The target is an acylphosphatase-like domain-containing protein from Anaerolineae, and the sequence here may cover just one of its domains. The binder is a 124-residue nanobody.

Target sequence: MSEAWTYEIEVQGRIGERWAHWFDDMLVTARGEAQSARTTLTGTVADQAALLGLLQKLYTLGLPLLLVRRK

Starting nanobody: QVQLQESGGGLVQAGGSLRLSCATSTHISSFNSVAWFRQAPGKEREFVAVLFWSGGLTDYANSVKNRFTISRDNAKNTVYLQMNSLKPEDTAVYYCAAATGIVVTDDADDYDNWGQGTQVTVSS

Predicted starting complex, target first:
């Protein structure tokens, strides 16, 4: 049985408006400016395969992963 | 700092093809992304295509999707824009731009390194 969990994921950088829809089921909050920008994605992820898929999207966009926390 | 140099522009008939090149003075892996923008007379620069270094993701403006292809040759530190099925509306100065900041973007203001541009003219 797959378990859905709420995750908090933090990456360095900022996600441009063109790609925002890749993360429509997450609350996306950016803070900081320019080189100090960080983005937090919070939401429920259906299972570990979905989590890996989400992390792969962030990797593909070139956003360094800073934190993955299961709430 | 980083030098970007476009080449390959010119005159072409509608329906024709051109390949633009963007050579960099340093390893292309020094950038988070490399993009092409274009500017027609009297208009603002518009996004054309982007290639993200990590994972090799590419994306395109709707007006050029399925006609233009962005690619890279890491050995030559060069990014290419293959332009097929050209239309008079594609006439513009084409600019290569690179972002070193960690921002996923189609906004010209987020790019901190620019080439001088190459003219593409598509005759009807």
């Amino acid at each position: 049985m797959s378990e859905a969990w709420t995750y908090e994921i933090e990456v360095q950088g900022r996600i441009g408006e063109r790609w925002a829809h890749w993360f429509d089921d997450m609350l996306v909050t950016a803070r900081g400016e320019a080189q100090s920008a960080r983005t937090t994605l919070t939401g429920t992820v259906a299972d570990q395969a979905a989590l890996l898929g989400l992390l792969q999207k962030l990797y593909t966009l070139g956003l360094p992963l800073l934190l993955v926390r299961r709430k | 700092q980083v030098q970007l140099q476009e080449s390959g522009g010119g005159l072409v008939q509608a329906g024709g093809s051109l390949r633009l090149s963007c050579a960099t003075s340093t390893h292309i892996s020094s950038f988070n992304s490399v993009a092409w923008f274009r500017q027609a007379p009297g208009k603002e620069r518009e996004f054309v295509a982007v290639l993200f270094w990590s994972g090799g993701l590419t994306d395109y403006a709707n007006s050029v999707k399925n006609r233009f292809t962005i690619s890279r040759d890491n050995a030559k530190n060069t990014v290419y824009l293959q332009m097929n099925s050209l239309k008079p509306e594609d006439t513009a100065v084409y600019y290569c731009a690179a972002a070193t900041g960690i921002v996923v973007t189609d906004d010209a203001d987020d790019y901190d390194n620019w080439g001088q541009g190459t003219q593409v003219t598509v005759s009807s």

The target site includes strand residue Q12, loop stretches around R14, A34 and L63, and helical residues such as R18, W19, W22, T60 and L61.

All structures and binding effects here are computed, and only experiments could confirm them. Numbering runs sequentially along each chain, without an antibody scheme. Every replacement is in the nanobody, within its binding loops CDR2 and CDR3.

## Variant 1

What do S54L and D59Q in CDR2 do alongside V104Y in CDR3? The starting design has no reliable placement on the target, so its contacts are unknown.

Prediction: A loss. The variant cannot be placed either, leaving the cause open.

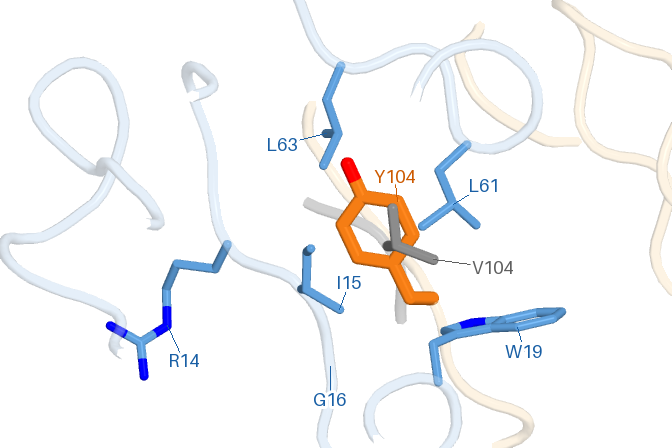
V104Y, with the old side chain in gray, the new in orange, and target residues including R14, W19 and L63 in blue. Throughout, dashed lines are the polar contacts of just the one model drawn; a bond that most other predictions lack is treated as absent in the text.

## Variant 2

What if V103W puts a broad aromatic ring into the starting CDR3?

Prediction: The result is a loss, with no dependable structure to explain it.

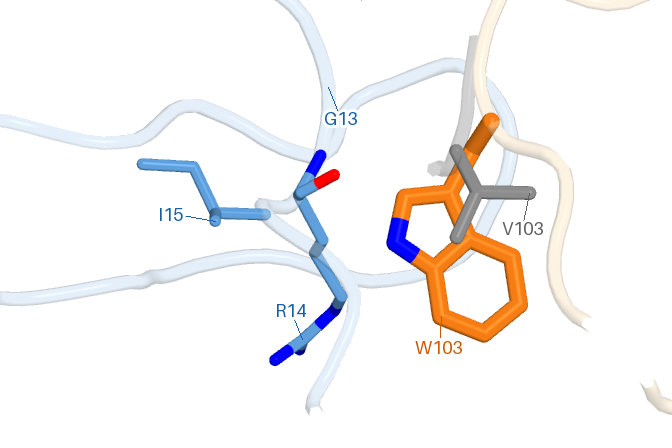
V103W beside target G13, R14 and I15.

## Variant 3

How does T105L, exchanging a small polar side chain for a hydrophobic one, affect CDR3?

Prediction: It brings a loss, and the nanobody's position stays uncertain.

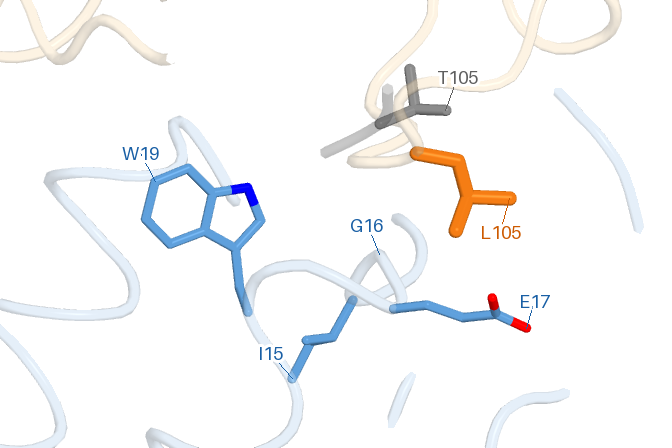
T105L near target G16, E17 and W19.

## Variant 4

What about two CDR2 rings, L57F and D59F, together with T105A?

Prediction: The trio gives a loss that cannot be traced to any one member.

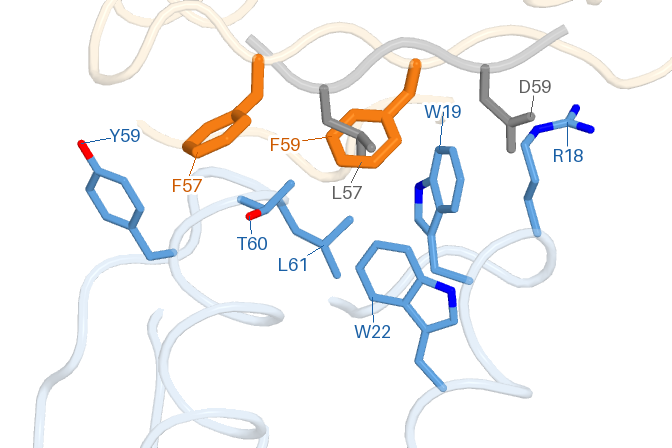
L57F and D59F with target R18, W19 and W22.

## Variant 5

Does enlarging one CDR2 side chain with L57W matter?

Prediction: Yes, a loss is expected, though there are no trustworthy contacts to interpret.

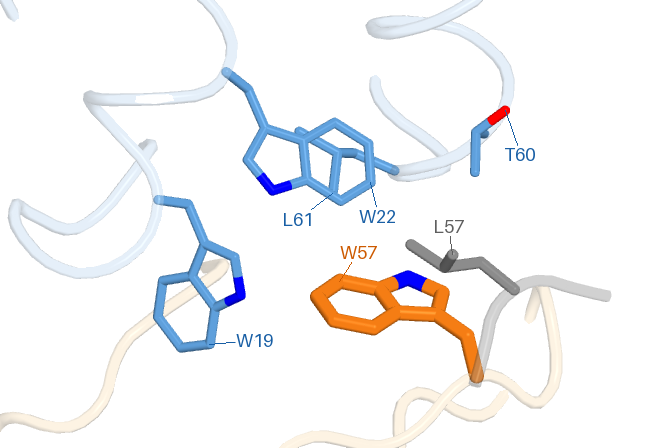
L57W beside target W19, W22 and L61.

## Variant 6

What happens when L57F accompanies D59S and D106V, which remove two negative charges?

Prediction: A loss follows, again without a settled placement.

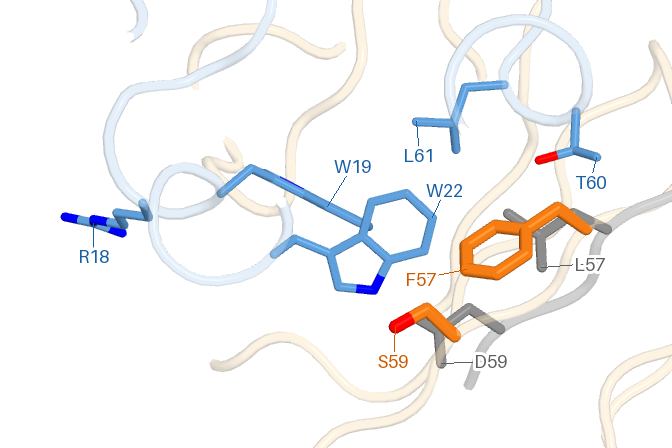
L57F and D59S near target R18, W19 and T60.

## Variant 7

How do F52L in CDR2 and V103W and D106E in CDR3 fare together?

Prediction: Removing one ring, adding another and lengthening an acid amounts to a loss. The complex remains unresolved.

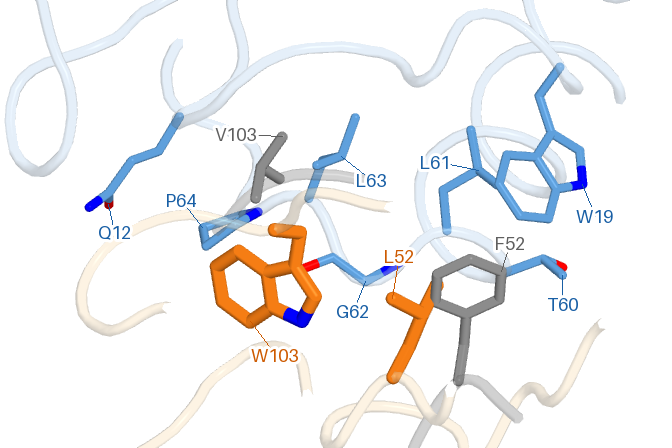
V103W and F52L with target W19, L61 and P64.

## Variant 8

What comes of D110S, which takes an acid out of CDR3?

Prediction: A loss, for no visible structural reason. The starting nanobody is still the best design so far.

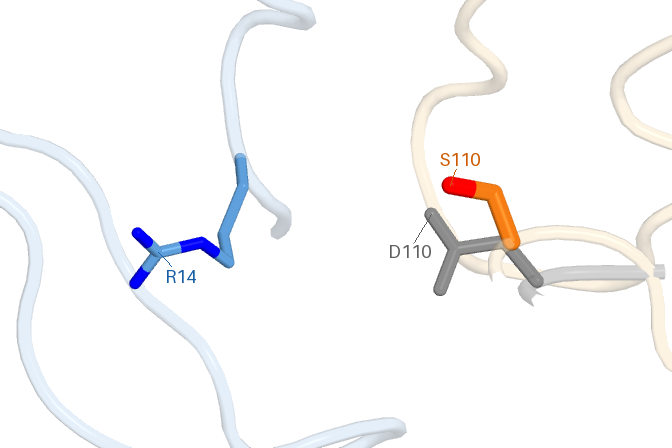
D110S beside target R14.

## Variant 9

What if I102P swaps a branched CDR3 side chain for proline?

Prediction: A gain, and the nanobody now has a credible placement. P102 rests against target Q12, G13, L63 and P64, and forms a backbone hydrogen bond with target R14. Proline restricts the backbone and may favor a loop shape that fits here. I102P carries forward.

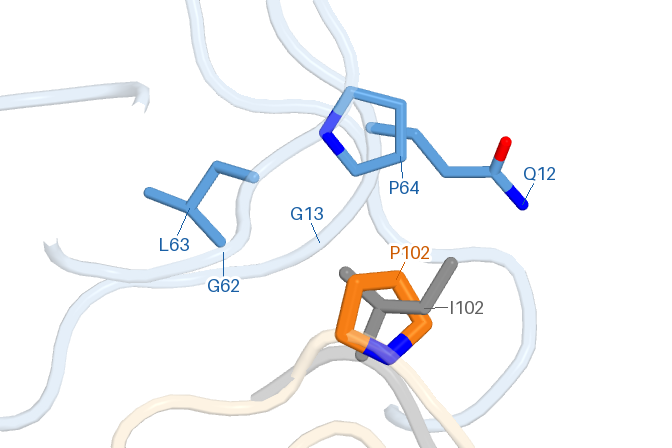
I102P among target Q12, G13, L63 and P64.

## Variant 10

How does V103W behave with P102 next door? The valine touches target R14 and A34.

Prediction: It produces a loss, and the placement becomes unreliable again. Tryptophan may be awkward to accommodate in this loop.

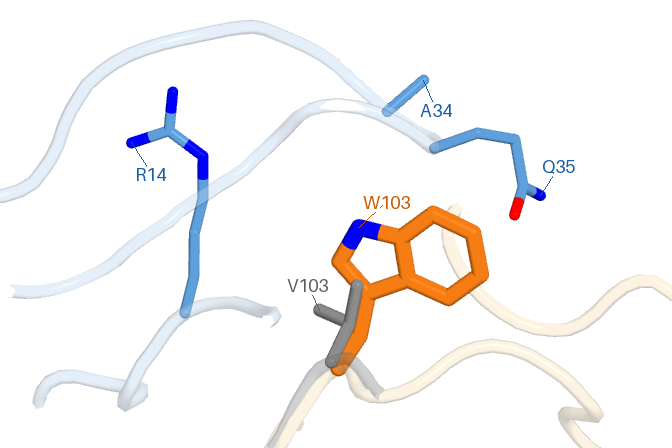
V103W near target R14, A34 and Q35.

## Variant 11

What does P102F do where proline meets target Q12, G13, L63 and P64?

Prediction: Essentially no change. F102 keeps target Q12, P64 and the backbone bond to R14 but gives up G13 and L63. Its broad ring may compensate for the missing contacts. Proline stays.

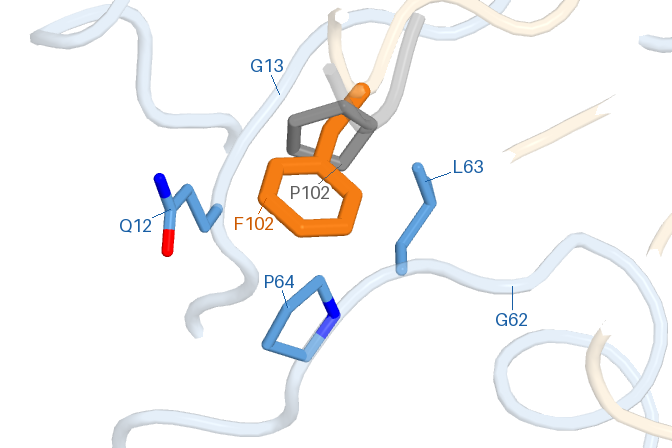
P102F with target Q12, G13, L63 and P64.

## Variant 12

What follows from enlarging three CDR3 residues with G101L, V103Y and V104I? G101 has no stable contact, while V103 touches target R14 and A34. V104 lies against target W19, L61 and L63 and pairs its backbone with R14 and G16.

Prediction: Together they deliver a gain. L101 reaches target A34 and Q35. Y103 adds target G13 and A37, plus a hydrogen bond to the A34 backbone, and I104 retains valine's partners. The wider coverage probably outweighs a lost salt bridge between nanobody D110 and target R14, although no single replacement can take credit. All three are kept.

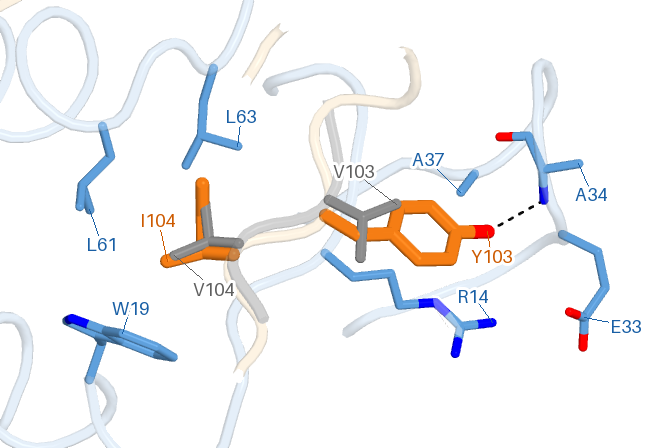
V104I and V103Y among target R14, W19, A34 and L61.

## Variant 13

Does moving a side-chain branch with L57I matter? The leucine touches target W22, T60 and L61.

Prediction: Modelled binding holds about level. I57 retains only target T60, and nanobody Y103 stops packing against target A34, suggesting that the missing contacts contribute little. Leucine remains.

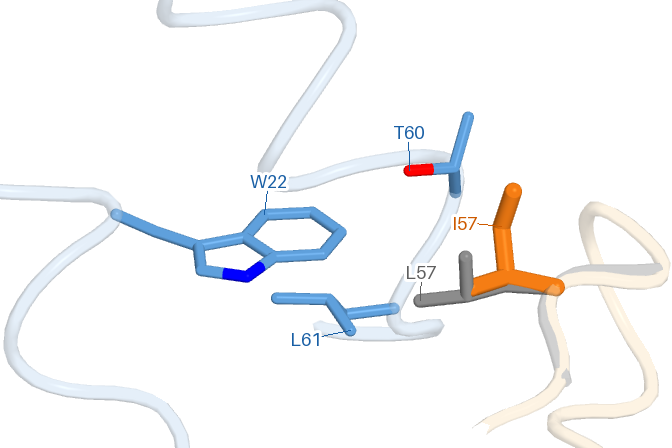
L57I beside target W22, T60 and L61.

## Variant 14

What does P102F do between L101 and Y103? Here proline touches target Q12, G13 and P64 and bonds to the R14 backbone.

Prediction: This time there is a gain. F102 keeps those partners except target G13, which nanobody Y103 also leaves. The contacts do not explain the improvement, but since this replacement was neutral earlier, its value seems to depend on its neighbors. F102 joins the best design so far.

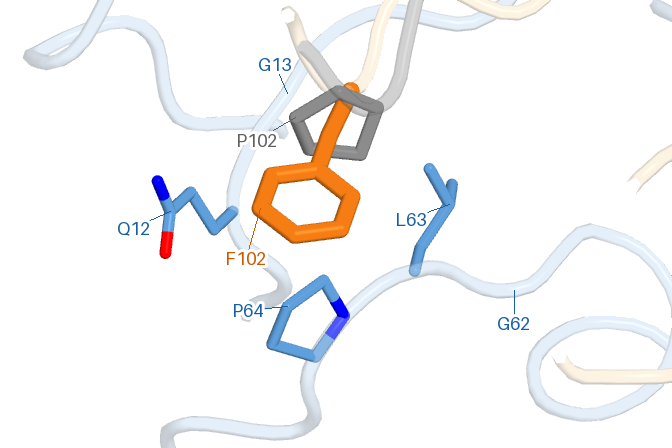
P102F near target Q12, G13 and P64.

## Variant 15

What if W53I, L57S and A99G shrink three residues at once? L57 currently leans on target W22 and T60, while neither W53 in CDR2 nor A99 in CDR3 makes a lasting contact.

Prediction: A large gain. S57 touches target T60 and forms a backbone-to-backbone hydrogen bond with it, and nanobody I104 picks up target I15. I53 and G99 still lack steady partners. Less bulk may let the loops settle closer, but the individual effects cannot be separated. All three carry forward.

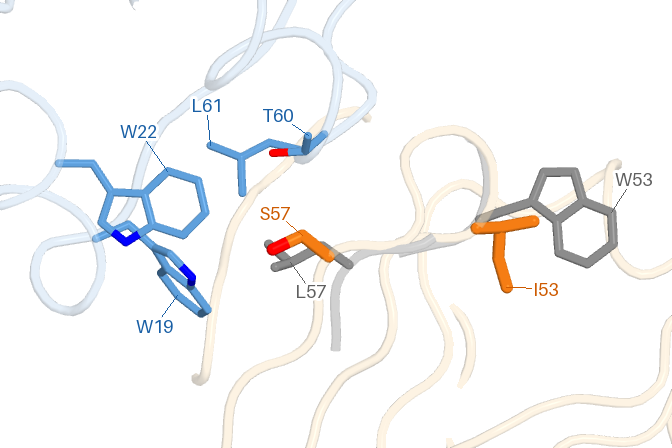
L57S and W53I with target W19, W22, T60 and L61.

## Variant 16

How does the aromatic replacement L101F compare where leucine meets target A34 and Q35?

Prediction: No appreciable difference emerges. F101 touches the same pair, so leucine may already cover the available surface, and it is retained.

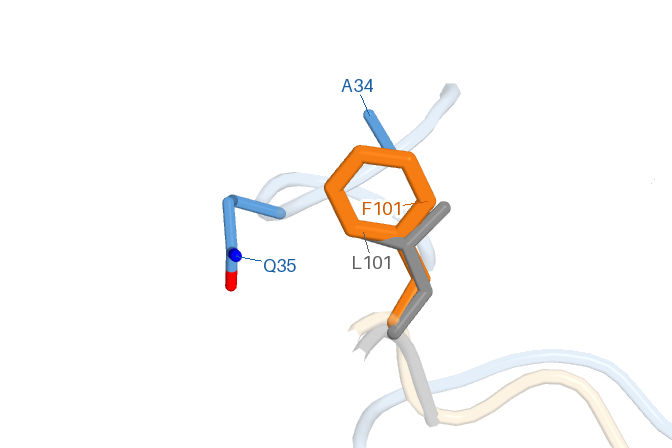
L101F beside target A34 and Q35.

## Variant 17

What do G55L, L101M and Y103W do together? G55 in CDR2 grazes target Y59, T60 and G62, and L101 touches target A34 and Q35. Y103 contacts target R14, A34 and A37 and hydrogen bonds to A34.

Prediction: The loss is large. L55 reaches target L61, M101 keeps only target Q35, and W103 adds target G13 but lacks tyrosine's hydrogen bond. Nanobody S57 parts from target T60, and nanobody F52 from target L61. Although F102 and I104 find extra packing, it apparently cannot make up for the missing bonds and disturbed CDR2 contacts.

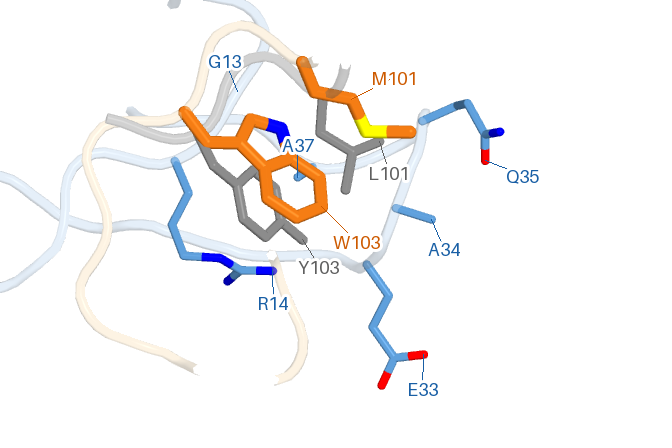
Y103W and L101M near target R14, A34, Q35 and A37.

## Variant 18

How about S57R, I104S and T105L? S57 bonds to target T60, and T105 only brushes target W19. I104 nestles among target I15, W19, L61 and L63, with backbone bonds to R14 and G16.

Prediction: They cause a large loss, and no reliable placement survives. Putting small, polar serine in the hydrophobic patch is a plausible cause, though the other two replacements may contribute.

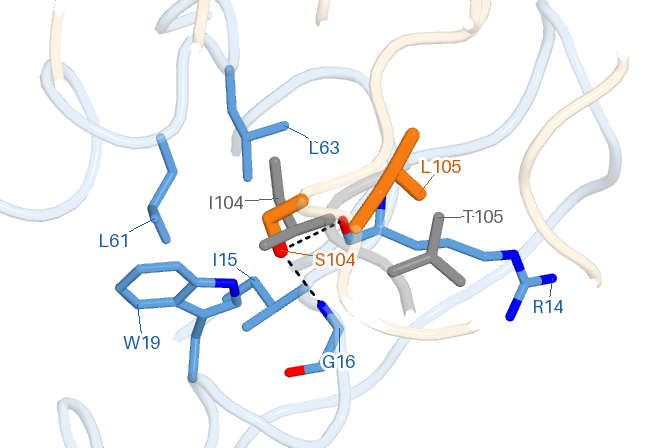
I104S and T105L among target I15, W19, L61 and L63.

## Variant 19

What changes with S54N in CDR2, where serine lightly contacts target Y59 and G62?

Prediction: Expected binding is much the same. N54 merely skims target Y59, consistent with a peripheral position. Serine stays.

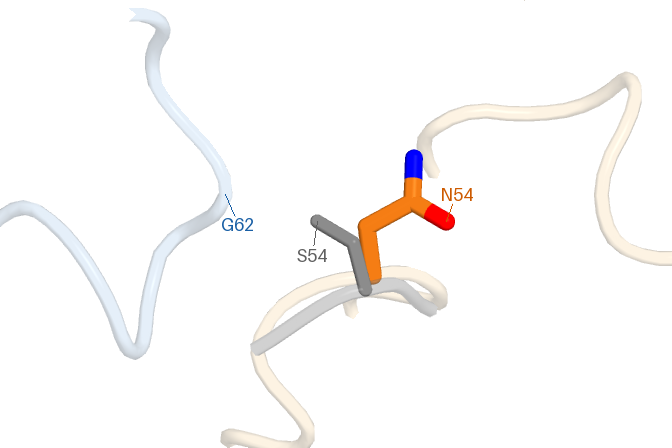
S54N beside target G62.

## What this target wants

The best design overall is variant 15, a large predicted gain over the start with a confidently modelled interface. It carries W53I, L57S, A99G, G101L, I102F, V103Y and V104I.

Final nanobody: QVQLQESGGGLVQAGGSLRLSCATSTHISSFNSVAWFRQAPGKEREFVAVLFISGGSTDYANSVKNRFTISRDNAKNTVYLQMNSLKPEDTAVYYCAAGTLFYITDDADDYDNWGQGTQVTVSS

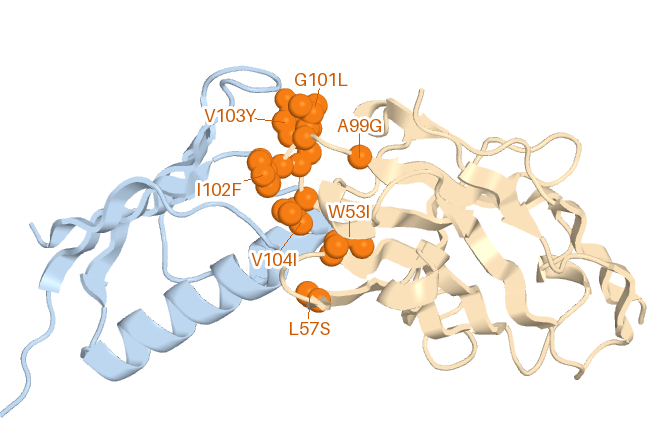
The final complex, with the target pale blue, the nanobody pale orange and side chains that differ from the start as orange spheres.

The predictions favor a CDR3 that pairs its backbone with target R14 and G16 while its side chains cover the surrounding surface. That means a branched hydrophobic residue at 104 for the target's I15, W19, L61 and L63 patch, and tyrosine at 103 to pack and hydrogen bond at target A34. Position 102 suits proline or, with the final neighbors, preferably phenylalanine against target Q12 and P64. Leucine or phenylalanine serves at 101.

In CDR2, the favored design has a small residue at 57, its backbone bonded to target T60. Unchanged residues complete the interface, though none was tested alone. Nanobody V50, F52 and D59 surround target W19, with D59 adding a hydrogen bond. Target R18 meets nanobody F47, the Y60 backbone and D106, which supplies a salt bridge.

The predictions argue against tryptophan at 103, which accompanies a loss wherever it appears. More tentatively, because they come from combined replacements, they discourage a small polar residue at 104 and added bulk at 55 or 57. Extra packing looks most useful when it leaves the interface's hydrogen bonds intact.